# A helical minibinder against Cas3

The starting design was an 83-residue minibinder that laid its first two helices against a mostly helical surface of the CRISPR-associated endonuclease Cas3 from Sulfolobaceae.

Target sequence, possibly a single domain: MKKPCAFTNQPLLDHSKGSLNSVKKILSDSYVLTAKRRLEKFGIKVKKEDFEISILLHDIGKAGEFYQTQFDDECNSSHTPSFLYHEIGSAIFFYKNIEDKKLKLLIALAELNHLNAIRGVSQLNPNSFPKKFDLGMIRLKRFGKIVLEEIGMENLTVEDYTFDDYHEMMSDLVKENGAYLKLYSLFLAPIIVGDNLDSSLARGLNERRRFIHVLEKEVNALDSPSV

Starting binder: SDEDEAIDAVLKLIEAALDETGGSLSDDMADAIAQLLAKMAKRVAASGNEELRRRLERLIRRAAEMGMSPEDADRIRRILNRR

In silico complex, binder last:
Amino acid sequence: MKKPCAFTNQPLLDHSKGSLNSVKKILSDSYVLTAKRRLEKFGIKVKKEDFEISILLHDIGKAGEFYQTQFDDECNSSHTPSFLYHEIGSAIFFYKNIEDKKLKLLIALAELNHLNAIRGVSQLNPNSFPKKFDLGMIRLKRFGKIVLEEIGMENLTVEDYTFDDYHEMMSDLVKENGAYLKLYSLFLAPIIVGDNLDSSLARGLNERRRFIHVLEKEVNALDSPSV
Amino acid sequence: SDEDEAIDAVLKLIEAALDETGGSLSDDMADAIAQLLAKMAKRVAASGNEELRRRLERLIRRAAEMGMSPEDADRIRRILNRR
């Protein structure tokens, strides 16, 4: 069975585990305790495992069928791979798998922001996919199931998501004005650190810098008309 | 305040990431640190907490010494000093 890829020469499962392992020393008990205290004031209960899963699976959106056509069976690619918008698939995954109404929005918002490109997620419209979006970017079932099975997570499921799933998540995020949403940075910071520590160790400096530059170019191009 | 505690926790996580890296930052790590510091600078500026401001300023200086670009450091300082 073909295993999904996170980047050239890097399987998605390896990146997922590497991101969590890289940040585990930094994600201290006192950090988690502070998050627990702050979120409990809003009726939100969190465990250390909520942070760990959000880091471990932050790139599950790369399992989209659209992205995986870029790779052969050994994660070789002829061009620098593009994962434009994969944070949307990751966010939908957490939104659909977390039952608590506030916690799902908190983590989904962190996942939407984990690339933190110059143009950020505030440019997203709940009533339409962004420009150059392909539905295959959120068809996660085939390859995402492989990742979930290898990790052994019984309570998590992955699907071929639809526009309705995107619309539901984005509509809830746009309508939500709760002060607790400022606390999404508590989930975001470990995700960003873990992702970048793993990417630096696994991919080498030059490949990582080109990837960041390509992503910024793709985001900036979205502000221009297609003429 | 409660928001100040959350900011402090994130600043300590950033400091631990710098400690774990040691030496110089890769370009990816420098970009990640710059991004996080910029987000915290906006919240610290709004908070008015002078202790958090000093902690953030020390982290900016340390990250710059480890390879974060002067342009990013300047941008973060401008955010921090908005009034």
């Amino acid at each position: 069975m073909k295993k999904p890829c996170a980047f050239t020469n890097q399987p998605l499962l390896d990146h997922s585990k590497g991101s969590l392992n890289s940040v585990k020393k930094i994600l201290s008990d006192s950090y988690v305790l502070t998050a627990k205290r702050r979120l409990e004031k809003f009726g939100i209960k969190v465990k250390k495992e909520d942070f760990e899963i959000s880091i471990l699976l932050h790139d599950i959106g790369k399992a989209g069928e659209f992205y995986q056509t870029q790779f052969d069976d050994e994660c070789n690619s002829s061009h620098t791979p593009s994962f434009l918008y994969h944070e949307i698939g990751s966010a939908i995954f957490f939104y659909k798998n977390i039952e608590d109404k506030k916690l799902k929005l908190l983590i989904a918002l962190a996942e939407l922001n984990h690339l933190n490109a110059i143009r950020g997620v505030s440019q997203l419209n709940p009533n339409s996919f962004p420009k150059k979006f392909d539905l295959g970017m959120i068809r996660l079932k085939r390859f995402g199931k492989i990742v979930l099975e290898e990790i052994g997570m019984e309570n998590l499921t992955v699907e071929d998501y639809t526009f309705d799933d995107y619309h539901e998540m984005m509509s809830d995020l746009v309508k939500e004005n709760g002060a607790y949403l400022k606390l999404y940075s508590l989930f975001l910071a470990p995700i960003i650190v873990g992702d970048n520590l793993d990417s630096s160790l696994a991919r080498g400096l030059n490949e990582r810098r080109r990837f960041i530059h390509v992503l910024e170019k793709e985001v900036n191009a979205l502000d221009s008309p297609s003429v | 305040s409660d928001e100040d505690e959350a900011i402090d926790a994130v600043l300590k996580l950033i400091e631990a990431a710098l400690d774990e890296t040691g030496g110089s930052l890769s370009d990816d790590m420098a970009d990640a640190i710059a991004q996080l510091l910029a987000k915290m600078a906006k919240r610290v500026a709004a908070s008015g907490n002078e202790e958090l401001r000093r902690r953030l300023e020390r982290l900016i200086r340390r990250a710059a010494e480890m390879g974060m670009s002067p342009e990013d450091a300047d941008r973060i300082r401008r955010i921090l000093n908005r009034r």

Helix 1 pointed its acidic beginning toward target R37, R38 and K41, and its middle toward a hydrophobic patch around target I26, Y31 and P190. Helix 2 followed the target from K182 to L197. All structures and effects on binding were computed with a model, not measured.

## Along the two contact helices

The first variant, R43T, replaced a helix 2 arginine that hydrogen-bonded to target S185 and the K182 backbone. It was predicted to be harmless, with no real gain, so the parent sequence stayed. Threonine made no lasting contact and the binder shifted, suggesting that those bonds were dispensable.

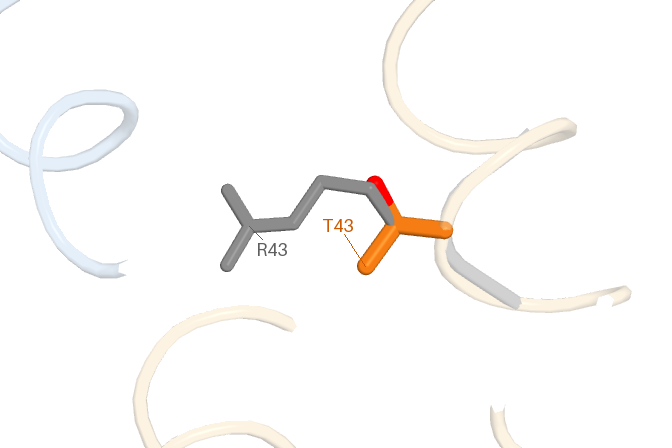
R43T, with the old side chain gray and the new one orange; target residues, blue in other close-ups, are too distant to appear. Only one of the repeated predictions is pictured each time, with dashes for its possible hydrogen bonds; the text counts only contacts that most of the models share.

V10F enlarged a helix 1 valine that only grazed target Y31, S185, L186 and A189. This was predicted to impair binding severely. No reliable placement emerged, perhaps because the ring lacked room.

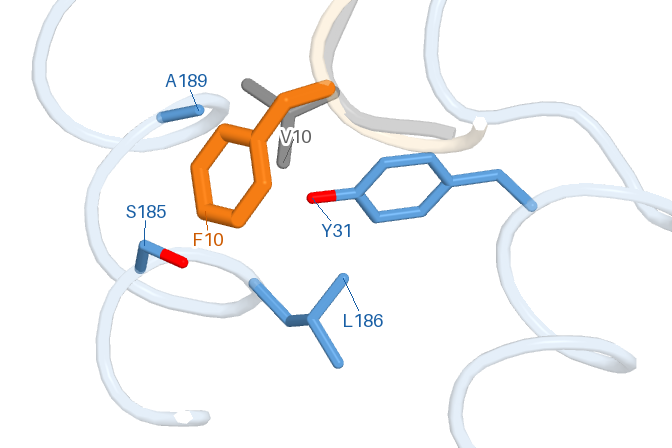
V10F beside target Y31, S185, L186 and A189.

L13F/A16R changed two helix 1 residues that touched target I26, with the leucine also reaching Y31, A189 and P190. The pair was predicted to improve binding and became the parent sequence. F13 kept the leucine's partners and added target V23 and V193, while R16 hydrogen-bonded to the target's I26 backbone. The ring probably filled the hydrophobic patch better, though either mutation could have supplied the gain.

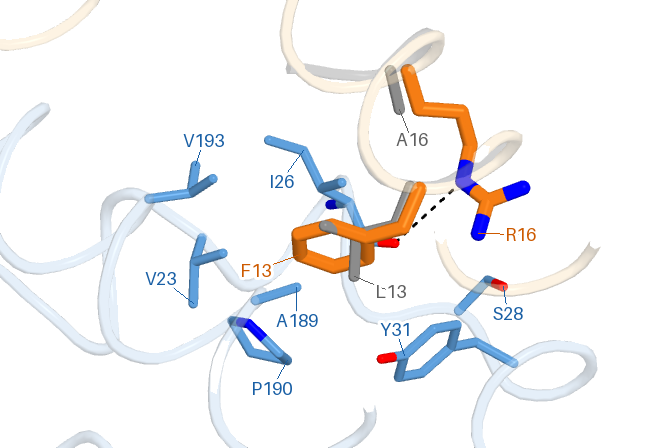
L13F/A16R with target V23, I26, Y31, A189, P190 and V193.

A6G/F13H altered that ring along with a helix 1 alanine resting on target L186. The combination was predicted to be very harmful, and the model found no convincing complex. Histidine may be too polar for the patch, and glycine may loosen the helix.

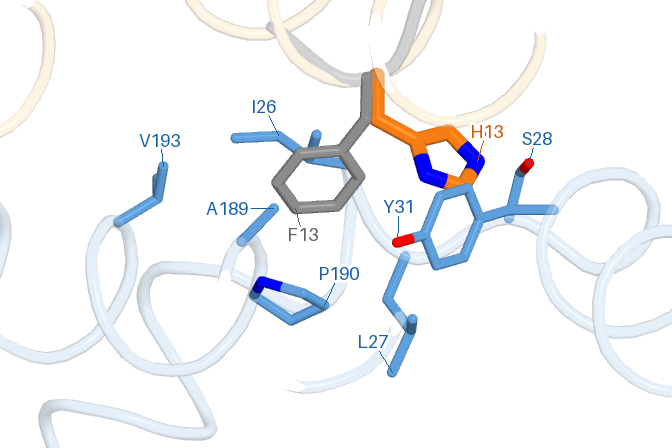
F13H amid target I26, Y31, A189, P190 and V193.

On helix 2, M40Y replaced a methionine that just brushed target S185. It was predicted to impair binding. Tyrosine settled against that serine, but the binder moved and its S26 lost a hydrogen bond to target S200, possibly the price of fitting the ring.

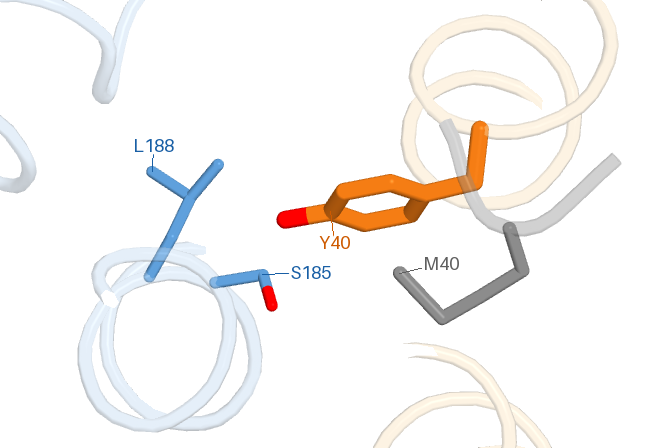
M40Y near target S185 and L188.

A9Y changed a helix 1 alanine lying against target Y31 and T34. The predicted harm was large. The binder had no dependable docking position, which suggested that this close approach needs a small side chain.

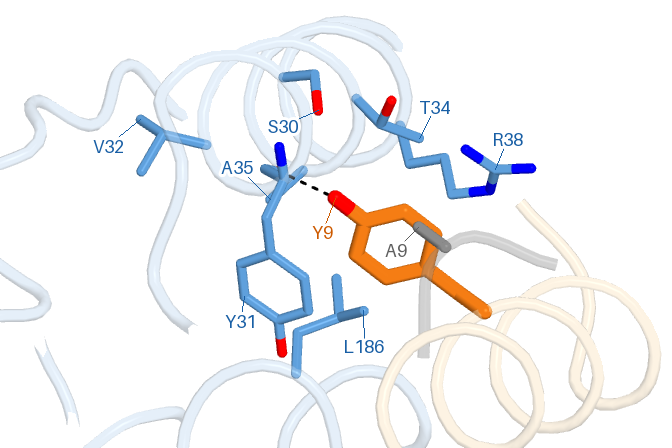
A9Y with target Y31, T34, R38 and L186.

V10F came up again in the current parent sequence, where the valine leaned on target S185 and L186. It was predicted to be harmful. The ring met target S185 and A189 in a shifted complex, while binder E5 lost its salt bridge to target R38 and binder A6 left target L186. Crowding again seemed likely.

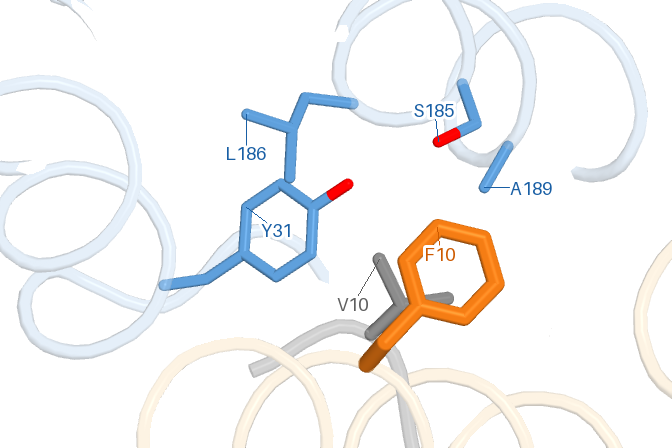
V10F among target Y31, S185, L186 and A189.

## The periphery and the flanks

R75Y/R82H replaced two helix 4 arginines that had no stable contact with the target. Together they were predicted to impair binding. Y75 reached target I212, L215 and E216, and H82 hydrogen-bonded to target D223. The binder also shifted, but the contacts alone did not explain the decline.

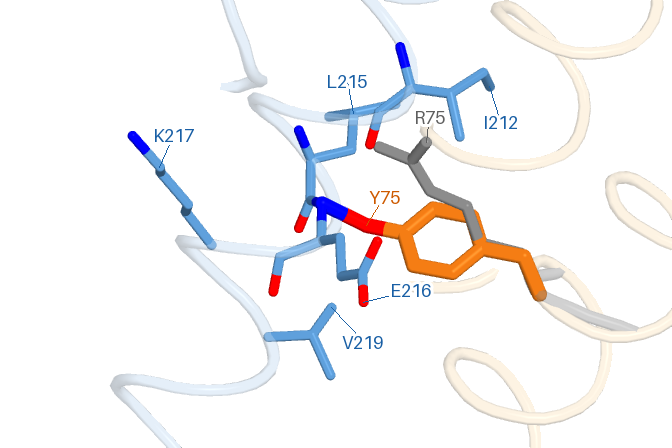
R75Y with target I212, L215 and E216.

At the start of helix 1, D2Q neutralized an aspartate that formed salt bridges with target R38 and K41. The mutation was predicted to be harmful. Glutamine lay against target F42 instead, and new helix 2 contacts in the shifted complex apparently could not make up for the lost charge pairing.

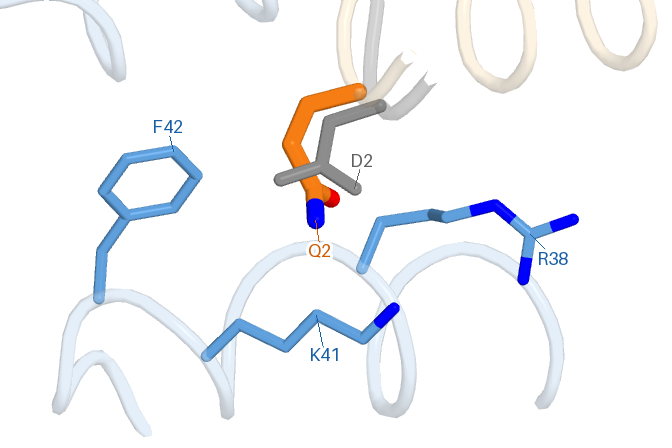
D2Q beside target R38, K41 and F42.

E5Y/K39W replaced a helix 1 glutamate paired with target R38 and a helix 2 lysine touching target A117 and L188. Binding was predicted to suffer. Y5 still touched target R38, without the salt bridge, and W39 spread over target A117, I118, Y184 and S185 as the binder moved. Either lost charge or added bulk could have been responsible.

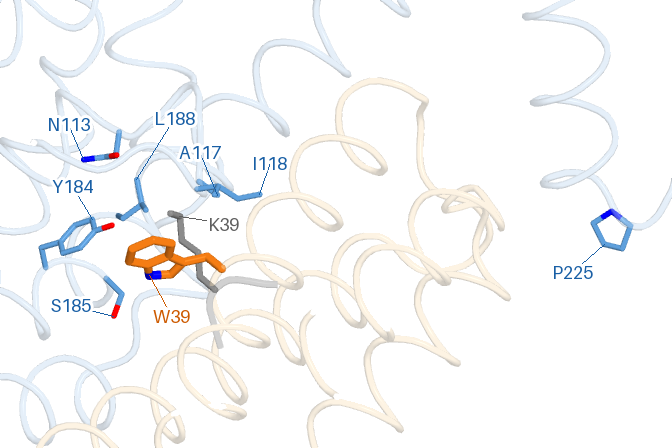
K39W with target A117, I118, Y184, S185 and L188.

A32V/Q35I changed helix 2 residues resting on target N196 and N116, respectively. This variant was predicted to impair binding greatly. Both contacts survived and V32 added target V193, but the binder shifted and its A17 lost that same valine. Two beta-branched side chains may have suited the helix, or its polar neighbors, poorly.

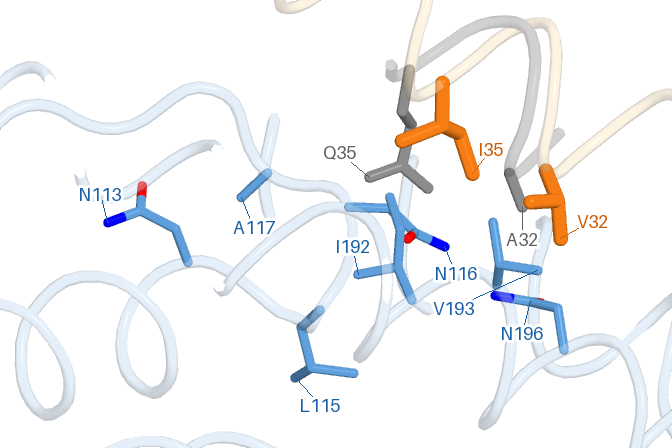
A32V/Q35I near target N116, I192, V193 and N196.

Also on helix 2, D31N/A38S altered two residues with no persistent target partner. The pair was predicted to be helpful and was carried into the parent sequence. Neither new residue engaged the target steadily, although binder Q35 gained contact with target I192. The cause of the improvement remained unclear.

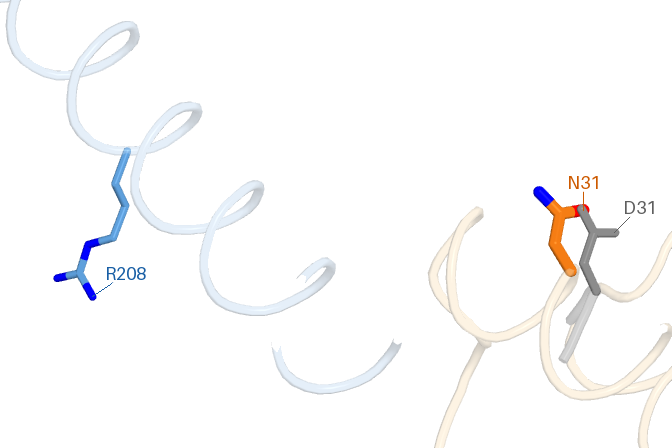
D31N and target R208.

## Helix 1, from the basic patch to the hydrophobic patch

E5Y/V10H replaced the glutamate lying against target R38 and the valine against target S185 and L186. It was predicted to be strongly harmful. H10 hydrogen-bonded to target S185, but Y5 only skimmed the surface, and binder A6 and Q35 lost contacts. Crowding at position 10 would fit the earlier variants, though it was not isolated here.

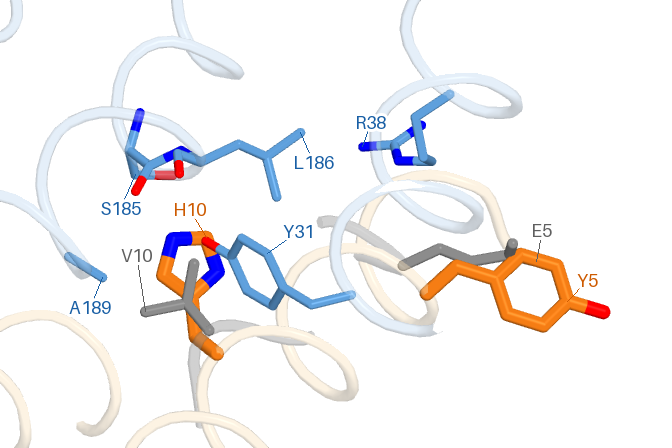
E5Y/V10H with target Y31, R38, S185 and L186.

E5R/F13M reversed the charge beside target R38 and exchanged the ring that touched target I26, Y31, A189, P190 and V193. A large impairment of binding was predicted. R5 scarcely reached target T34, while M13 gained target L27 but lost A189 and V193. Charge repulsion and poorer filling of the patch were both plausible causes.

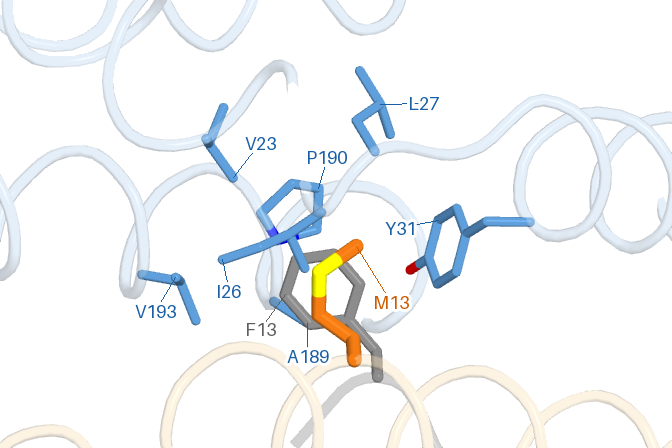
F13M amid target I26, L27, Y31, A189, P190 and V193.

D2W/M29T replaced the aspartate bridging target R38 and K41, plus a helix 2 methionine lying on target N196 and L197. These mutations were predicted to be very harmful. In the shifted complex, W2 touched only target F42, and T29 hardly reached target L197. The binder had probably lost a hold at each end of the interface.

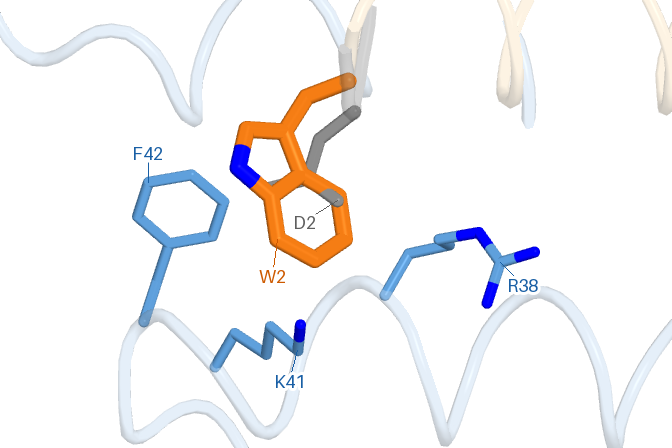
D2W beside target R38, K41 and F42.

A6D put an acid in place of the alanine touching target L186. It was predicted to improve binding and joined the parent sequence. D6 touched target L183 and L186 and took over the salt bridge to target R38 from binder D2, while binder E5 paired with target R37. The extra acid seemed to engage the basic patch more fully.

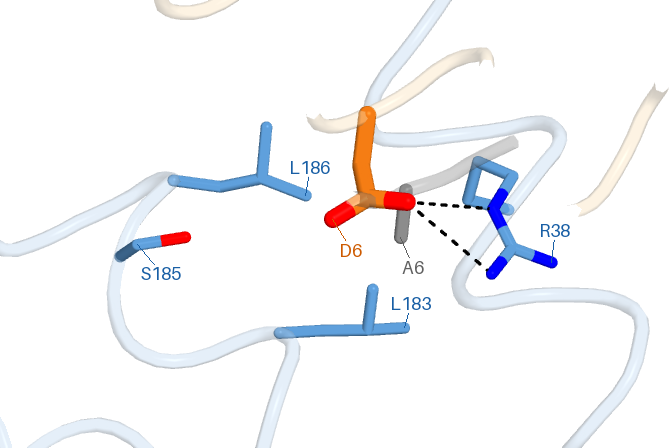
A6D with target R38, L183, S185 and L186.

D6G/F13R removed that aspartate from beside target R38 and replaced the ring spanning the hydrophobic patch around target Y31. It was predicted to impair binding sharply. No trustworthy arrangement emerged, plausibly because a salt bridge was lost while a charge was pushed into nonpolar surroundings.

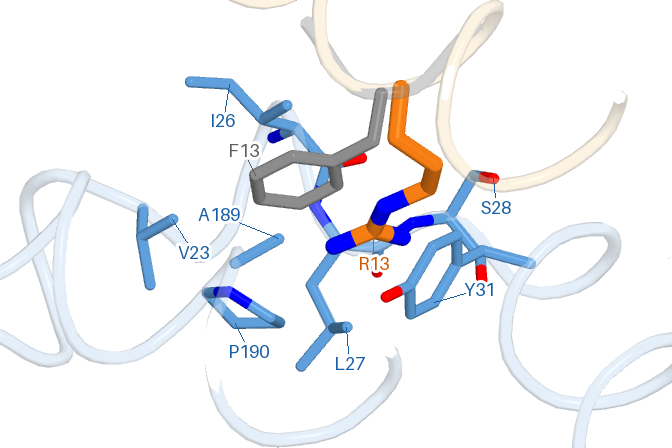
F13R among target V23, I26, L27, Y31, A189 and P190.

## The whole interface

The best design carried A6D/L13F/A16R/D31N/A38S. It was predicted to bind far better than the start, with a confidently modelled interface.

Final binder: SDEDEDIDAVLKFIERALDETGGSLSDDMANAIAQLLSKMAKRVAASGNEELRRRLERLIRRAAEMGMSPEDADRIRRILNRR

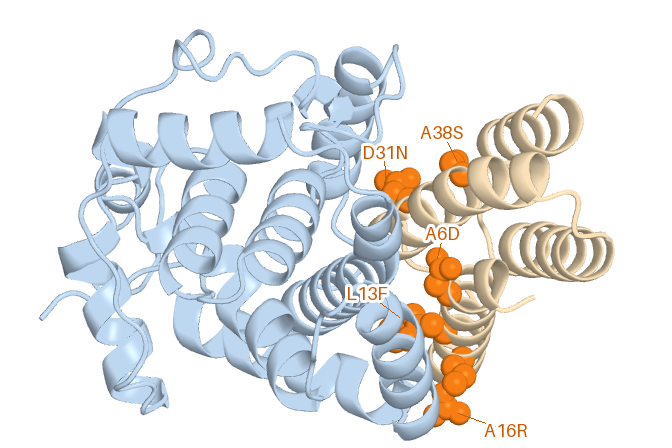
The final complex, with the target pale blue, the binder pale orange and the side chains that differ from the start as orange spheres.

For this target, the predictions favored phenylalanine at binder position 13, covering target V23, I26, L27, Y31, A189, P190 and V193, together with arginine at 16 reaching the target backbone. They favored aspartates at binder positions 2 and 6, facing target K41 and R38, and compact side chains at 9 and 10. Keeping binder E5, M29, A32, Q35 and K39 and adopting N31 and S38 was also favored, although that evidence came only from paired mutations. Binder R43 appeared replaceable.

The predictions argued against rings at binder positions 9, 10 and 40, against removing the acids of helix 1, and against every tested combination that replaced F13. Extra contacts, such as those from helix 4, brought no predicted benefit when the binder moved out of its seat.